# A minibinder for an Apansporoblastina cell apoptosis-related protein

The target is a cell apoptosis-related protein from Apansporoblastina, or possibly one domain of it.

Target sequence: MEKNQMKNDEIIRQILDEKSLISLNNLKHINKEKGNKLQDILIQHFQMVRRLISYEEYCKIVEEIEKNTKTSEIKIKRRSNMYDLEEIE

Starting binder sequence: SQEEKDKLLKVIQNLIDGIKNNALSYPILKIHLEEIIKQIGKFSGMSDDEEEELMKRVKRAVKKGSDKELIELAKELKKILKQ

Co-folded model of the target and the binder:
């Protein structure tokens, strides 16, 4: 029985704060495919890191997706979770 | 469709309100506005050049951190969409 889709919608509401959820829902209204992809990525991030996603972290994840749009690949590592914006040297 | 236009109009207004309340980060605003511009281009028959110009305005306003320019741009998008 495939209940993961409904569970994922419930999970995302528990993973994100209200500001992040509003932003995600706005994106889903603007572009359903991108919004759903972002949601999947956020859930994968939570599953890897096992920590709720603050608005600040949400924004960083969205920025990284924008930077890596050519590959559509999200490279979020534990060290990058410690970079807010390291001055890239 | 008219339903899609109404959804976009509502989201644009939500973005304007979010800017006025400092509720949204600039990277988020940039992504939302750029995606809105792409969707409007589908409805209004916007040329590639017009779309690129609007995209440049979003990027410039975000880089400057100019809430005023972002609100003005969002209001222009509403006007385009209502036509």
């Amino acid at each position: 029985m495939e209940k993961n889709q409904m569970k994922n919608d419930e999970i995302i509401r528990q993973i994100l704060d209200e500001k992040s959820l509003i932003s995600l829902n706005n994106l889903k209204h603007i572009n359903k495919e991108k919004g759903n992809k972002l949601q999947d990525i956020l859930i994968q991030h939570f599953q890897m890191v096992r920590r709720l996603i603050s608005y600040e972290e949400y924004c960083k994840i969205v920025e990284e997706i924008e930077k890596n749009t050519k590959t559509s690949e999200i490279k979020i590592k534990r060290r990058s979770n410690m970079y807010d914006l390291e001055e890239i040297e | 469709s008219q339903e899609e236009k109404d959804k976009l109009l509502k989201v644009i207004q939500n973005l304007i309100d979010g800017i006025k309340n400092n509720a949204l980060s600039y990277p988020i605003l940039k992504i939302h506005l750029e995606e809105i511009i792409k969707q409007i281009g589908k409805f209004s028959g916007m040329s590639d050049d017009e779309e690129e110009e609007l995209m440049k305005r979003v990027k410039r306003a975000v880089k400057k951190g100019s809430d005023k320019e972002l609100i003005e741009l969002a209001k222009e998008l509403k006007k385009i969409l209502k036509q």

All structures and effects on binding described here come from computer prediction rather than measurement.

## Mutant 1: p.Pro27Ile

The swap p.Pro27Ile, in the binder's second helix, is predicted to improve binding and becomes the incumbent. Isoleucine rests against target Glu63, as proline did, while the binder shifts its pose and its Val11 loses contact with target His29. These contacts do not explain the gain. Replacing proline may let the backbone settle more comfortably.

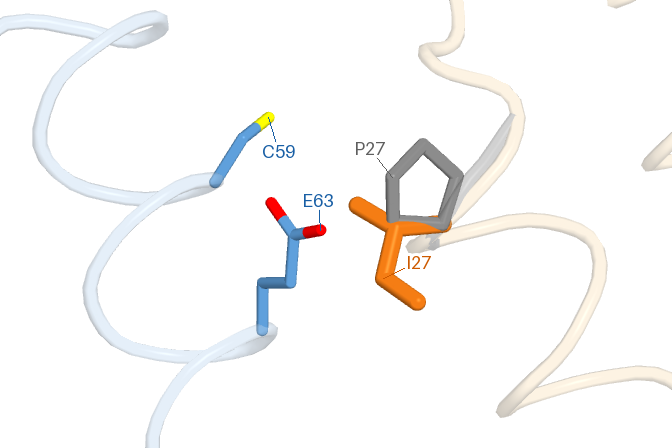
The p.Pro27Ile swap near target Cys59 and Glu63, with the old binder laid onto the new pose, the old side chain gray, the new one orange and target residues blue. These views use one predicted model apiece and draw its polar contacts as dashes; only those that persist from model to model count as bonds in the text.

## Mutant 2: p.Glu35Tyr

With p.Glu35Tyr, in the second helix, predicted affinity is far lower, and the incumbent stays. Glutamate packs against target Ile30, Asn31 and Lys34, hydrogen-bonding to the asparagine and forming a salt bridge with the lysine. The tyrosine mutant cannot be placed reliably on the target, so its contacts are unknown. Lost charge and added bulk are both plausible causes.

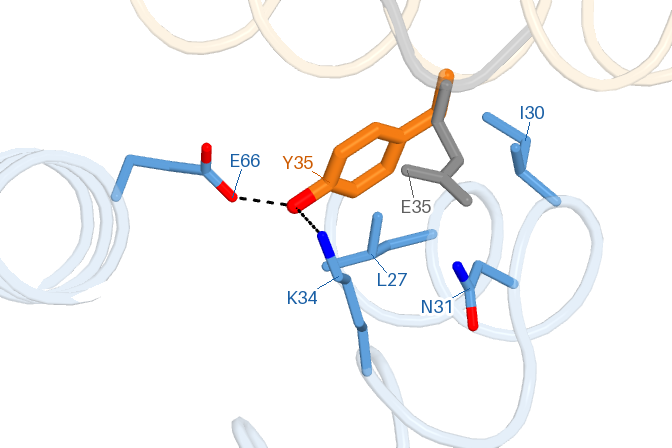
Position 35 in p.Glu35Tyr, with target Leu27, Ile30, Asn31, Lys34 and Glu66.

## Mutant 3: p.Asn14His

In the first helix, p.Asn14His is computed to be favorable and is carried forward. Asparagine only grazes target Asn26, whereas histidine forms a hydrogen bond with it. The larger side chain, whose ring nitrogens can donate or accept such bonds, probably reaches this polar partner more easily.

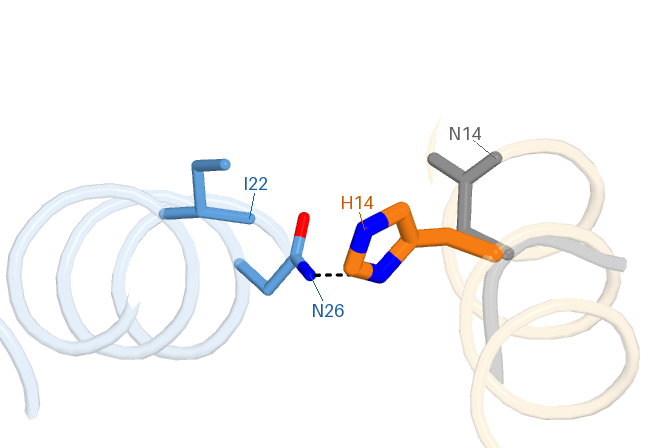
The p.Asn14His swap beside target Ile22 and Asn26.

## Mutant 4: p.Ala23Val

The loop swap p.Ala23Val ranks lower than the incumbent and is dropped. The alanine's backbone hydrogen-bonds to target Lys19, but valine makes only glancing contact with target Lys19 and Tyr55. Branching next to the backbone may restrict the shape of the loop, with little packing gained in return.

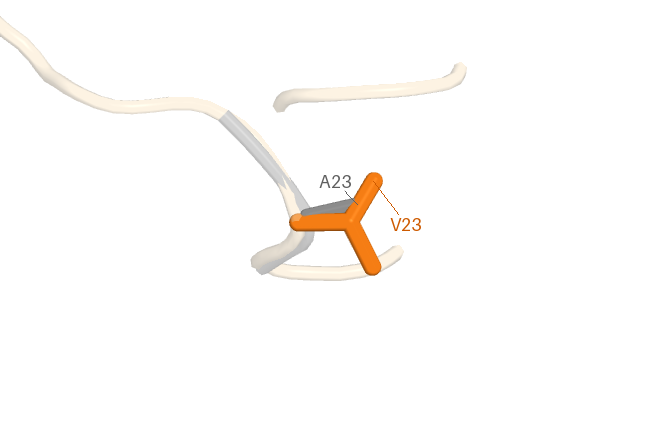
The p.Ala23Val site, with no target residue near enough to be drawn.

## Mutant 5: p.Leu24Ile

Predicted affinity is higher with p.Leu24Ile, in the same loop, and this mutant takes over as incumbent. Both isomers merely brush target Tyr55, and the backbone hydrogen bond from binder Ala23 to target Lys19 disappears. The contacts offer no reason for the improvement, though they show that this bond can be lost without a net penalty.

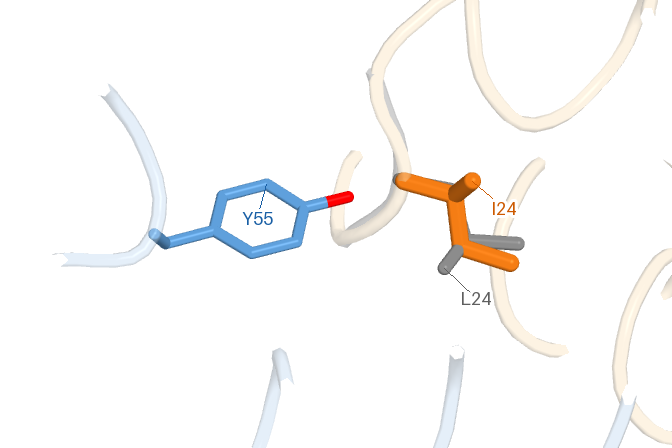
The p.Leu24Ile swap next to target Tyr55.

## Mutant 6: p.Glu34Lys

The second-helix swap p.Glu34Lys ranks level with the incumbent and is not adopted. Binder Glu34 lies near target Glu66, another negative charge. Lysine removes that pairing but makes scant contact with Glu66 and forms no salt bridge. The apparent repulsion probably costs little.

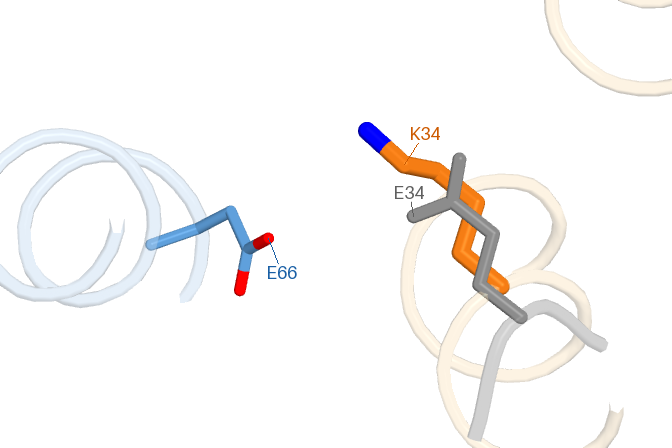
The p.Glu34Lys swap and target Glu66.

## Mutant 7: p.Lys7Leu

Predicted affinity is essentially unchanged by p.Lys7Leu, in the first helix, so lysine stays. Lysine skims target His29, while leucine packs against it. A nonpolar side chain can sit well on a histidine ring, but this contact may be too peripheral to matter.

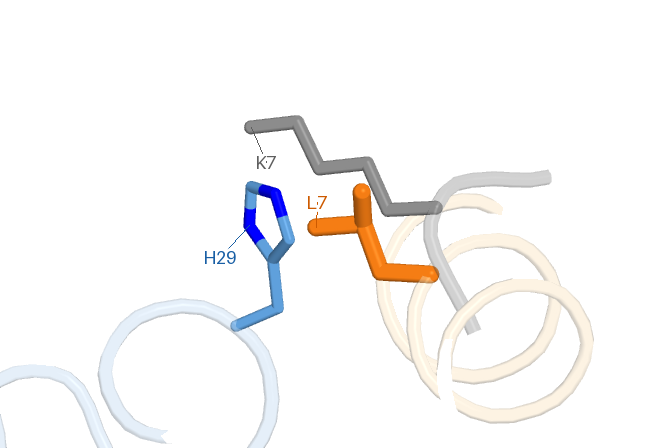
The p.Lys7Leu swap beside target His29.

## Mutant 8: p.His32Phe

In the second helix, p.His32Phe is computed to be strongly unfavorable and is discarded. Histidine lies against target Ser23, Leu27 and Ile30. Phenylalanine keeps these neighbors and adds target Asn26, and binder Gln39 gains a hydrogen bond to the backbone of target Ile30.

Around them, however, packing is lost between binder Val11 and target His29, binder Glu35 and target Lys34, and binder Ile36 and target Ile30. The larger, wholly nonpolar ring may suit this partly polar site poorly and push nearby residues out of place.

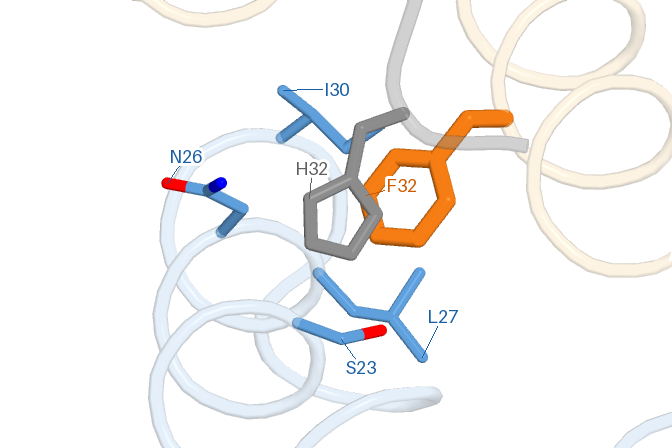
The p.His32Phe swap among target Ser23, Asn26, Leu27 and Ile30.

## Mutant 9: p.Lys38Gln

The swap p.Lys38Gln, further along the second helix, is computed to be neutral, leaving the incumbent in place. Binder Lys38 sits near the like charge of target Lys34, and uncharged glutamine makes only faint contact there. Flexible lysines in water may already avoid each other well enough.

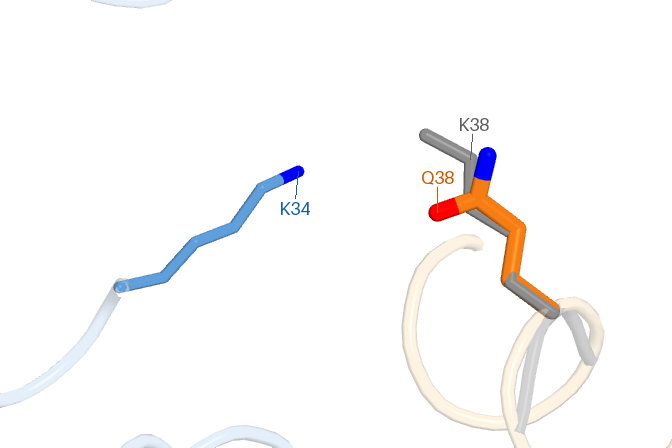
The p.Lys38Gln swap near target Lys34.

## Mutant 10: p.Glu35Ser

The swap p.Glu35Ser is predicted to impair binding, and glutamate is retained. Serine still touches target Ile30, but gives up the packing and hydrogen bond with target Asn31 and the packing and salt bridge with target Lys34. Elsewhere, binder Ile27 gains contact with target Cys59, and binder Lys38 no longer lies near target Lys34.

Since small serine and bulky tyrosine both rank below glutamate, the position probably needs its combination of reach and negative charge.

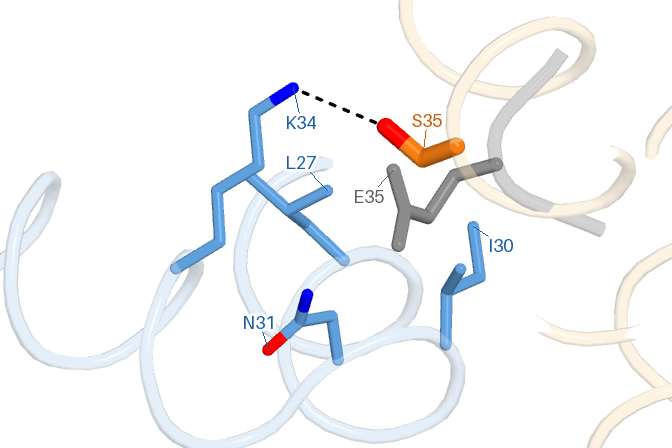
The p.Glu35Ser swap facing target Leu27, Ile30, Asn31 and Lys34.

## Mutant 11: p.Ile28Met

With p.Ile28Met, in the second helix, the design ranks far lower, and the swap is rejected. Both side chains pack against target Tyr58, Cys59 and Val62. Binder His32 gains a hydrogen bond to target Ser23, binder Glu34 parts from target Glu66, and binder Glu35 stops packing against target Lys34.

Unchanged partners need not mean an equal fit. Compact, branched isoleucine may fill this hydrophobic patch better than long, flexible methionine.

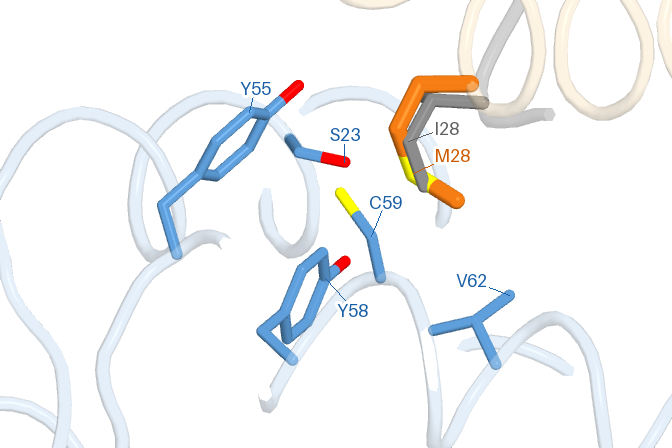
The p.Ile28Met swap with target Ser23, Tyr55, Tyr58, Cys59 and Val62.

## Mutant 12: p.Glu34Met

The swap p.Glu34Met makes no appreciable difference to predicted affinity and is set aside. Methionine ends the like-charge pairing with target Glu66 but finds no lasting contact of its own. Acidic, basic and nonpolar residues thus rank alike here, suggesting that the position contributes little.

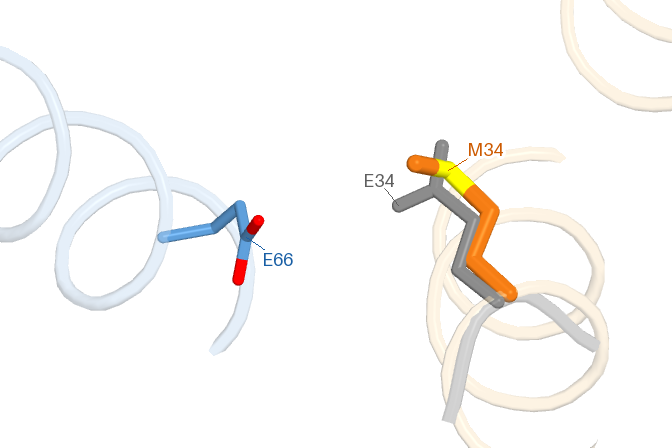
The p.Glu34Met swap and target Glu66.

## Mutant 13: p.Ile27Arg

The mutant carrying p.Ile27Arg ranks about even with the incumbent, which keeps isoleucine. Arginine preserves the packing against target Glu63 and adds salt bridges to target Glu56 and Glu63. The cost of stripping water from the charges and fixing a long side chain may offset their attraction. The tie also fits the idea that the earlier gain here came from removing proline.

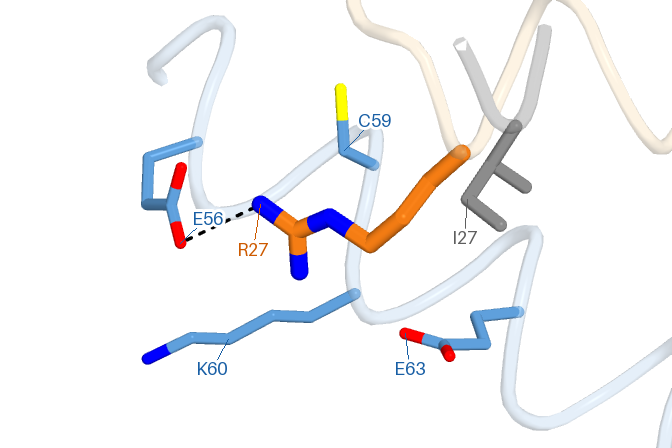
The p.Ile27Arg swap with target Glu56, Cys59, Lys60 and Glu63.

## Mutant 14: p.Ile31Val

Shortening a second-helix side chain with p.Ile31Val is predicted to improve binding, giving a new incumbent. Isoleucine packs against target Val62 and Glu66, while valine keeps only Val62. Binder Ala23 recovers its backbone hydrogen bond to target Lys19, and binder Ile27 now packs against target Cys59. The smaller residue may let the helix seat better while withdrawing nonpolar bulk from a charged neighbor.

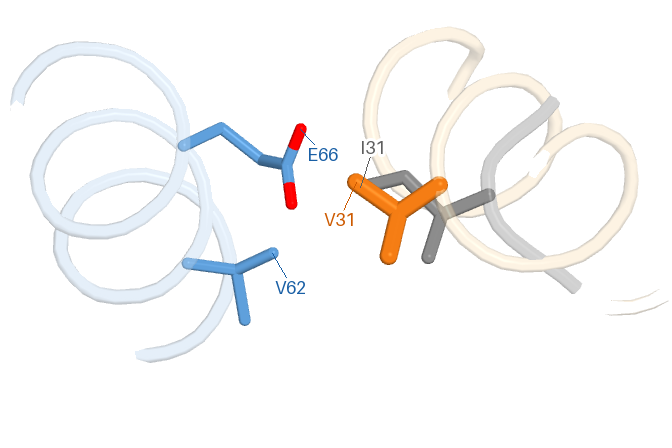
The p.Ile31Val swap beside target Val62 and Glu66.

## Mutant 15: p.Ile28Met

Made on the incumbent that carries Val31, p.Ile28Met is computed to be unfavorable and is not kept. Methionine again meets isoleucine's partners, target Tyr58, Cys59 and Val62, but the binder changes pose. Its Val31 loses target Val62, and its His32 loses target Ser23.

New contacts appear toward the target's C-terminus: binder Asn22 and the backbone of binder Ile24 hydrogen-bond to target Arg79, and binder Tyr26 packs against target Lys77. These evidently do not compensate. A loss in both backgrounds supports a preference for isoleucine's shape.

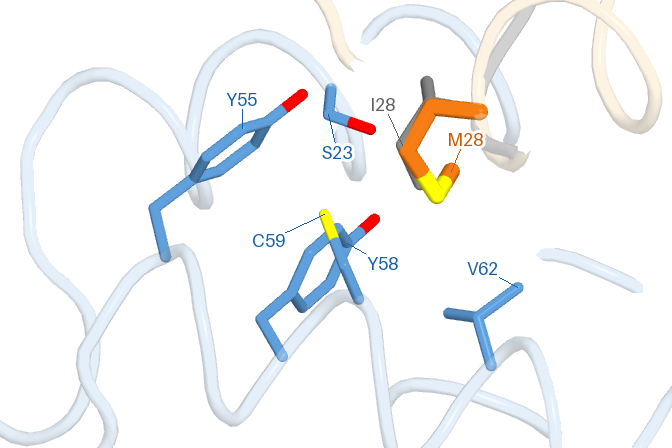
The p.Ile28Met swap with target Ser23, Tyr55, Tyr58, Cys59 and Val62, the old binder laid onto the new pose.

## Mutant 16: p.Lys38Arg

For p.Lys38Arg, predicted affinity stays about the same, and the incumbent stands. Arginine, like lysine, holds a positive charge near target Lys34. Since glutamine is also neutral in effect, charge at this position seems unimportant.

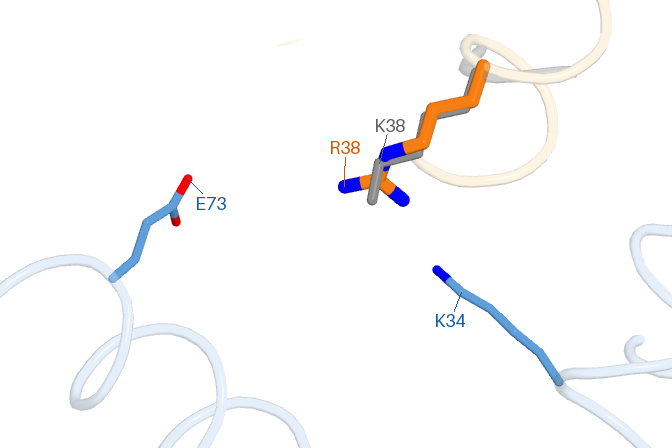
The p.Lys38Arg swap with target Lys34 and Glu73.

## What this target wants from a binder

The best design carries p.Asn14His + p.Leu24Ile + p.Pro27Ile + p.Ile31Val. It ranks far higher than the starting binder, and its interface is predicted with confidence.

Final binder sequence: SQEEKDKLLKVIQHLIDGIKNNAISYIILKVHLEEIIKQIGKFSGMSDDEEEELMKRVKRAVKKGSDKELIELAKELKKILKQ

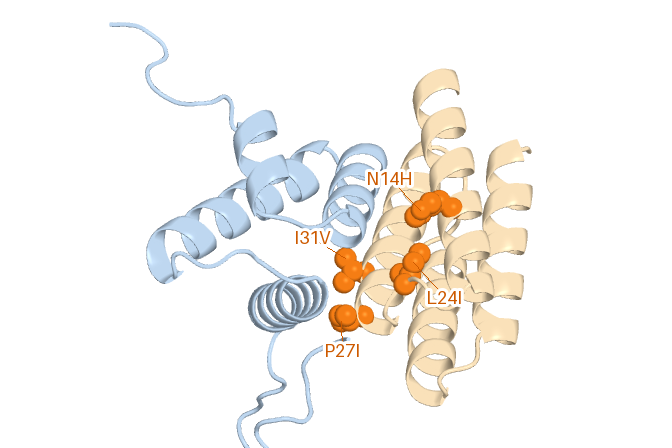
The whole final complex, with the target pale blue, the binder pale orange and side chains that differ from the start as orange spheres.

The predictions favor keeping binder Ile28 against target Tyr58, Cys59 and Val62, binder His32 against target Ser23, Leu27 and Ile30, and binder Glu35 paired with target Asn31 and Lys34. These positions appear to need, respectively, a branched hydrophobic side chain, a compact polar ring and a long acidic side chain. Binder Leu8, Val11, Ile36 and Gln39 also surround target Ile30, and binder Ser25 hydrogen-bonds through its backbone to target Tyr55, though none of these is tested by a swap.

Around this core, the predictions favor a histidine at binder position 14 that reaches target Asn26, a small valine at 31 against target Val62, and isoleucine or arginine at 27. In the loop, they prefer alanine at 23 and, for unclear reasons, isoleucine at 24.

They argue against proline at 27, valine at 23, methionine at 28, phenylalanine at 32, and serine or tyrosine at 35. Extra packing at 7 and relief of like charges at 34 or 38 bring no predicted benefit, so a close fit at the core appears to matter more than added contacts at its edge.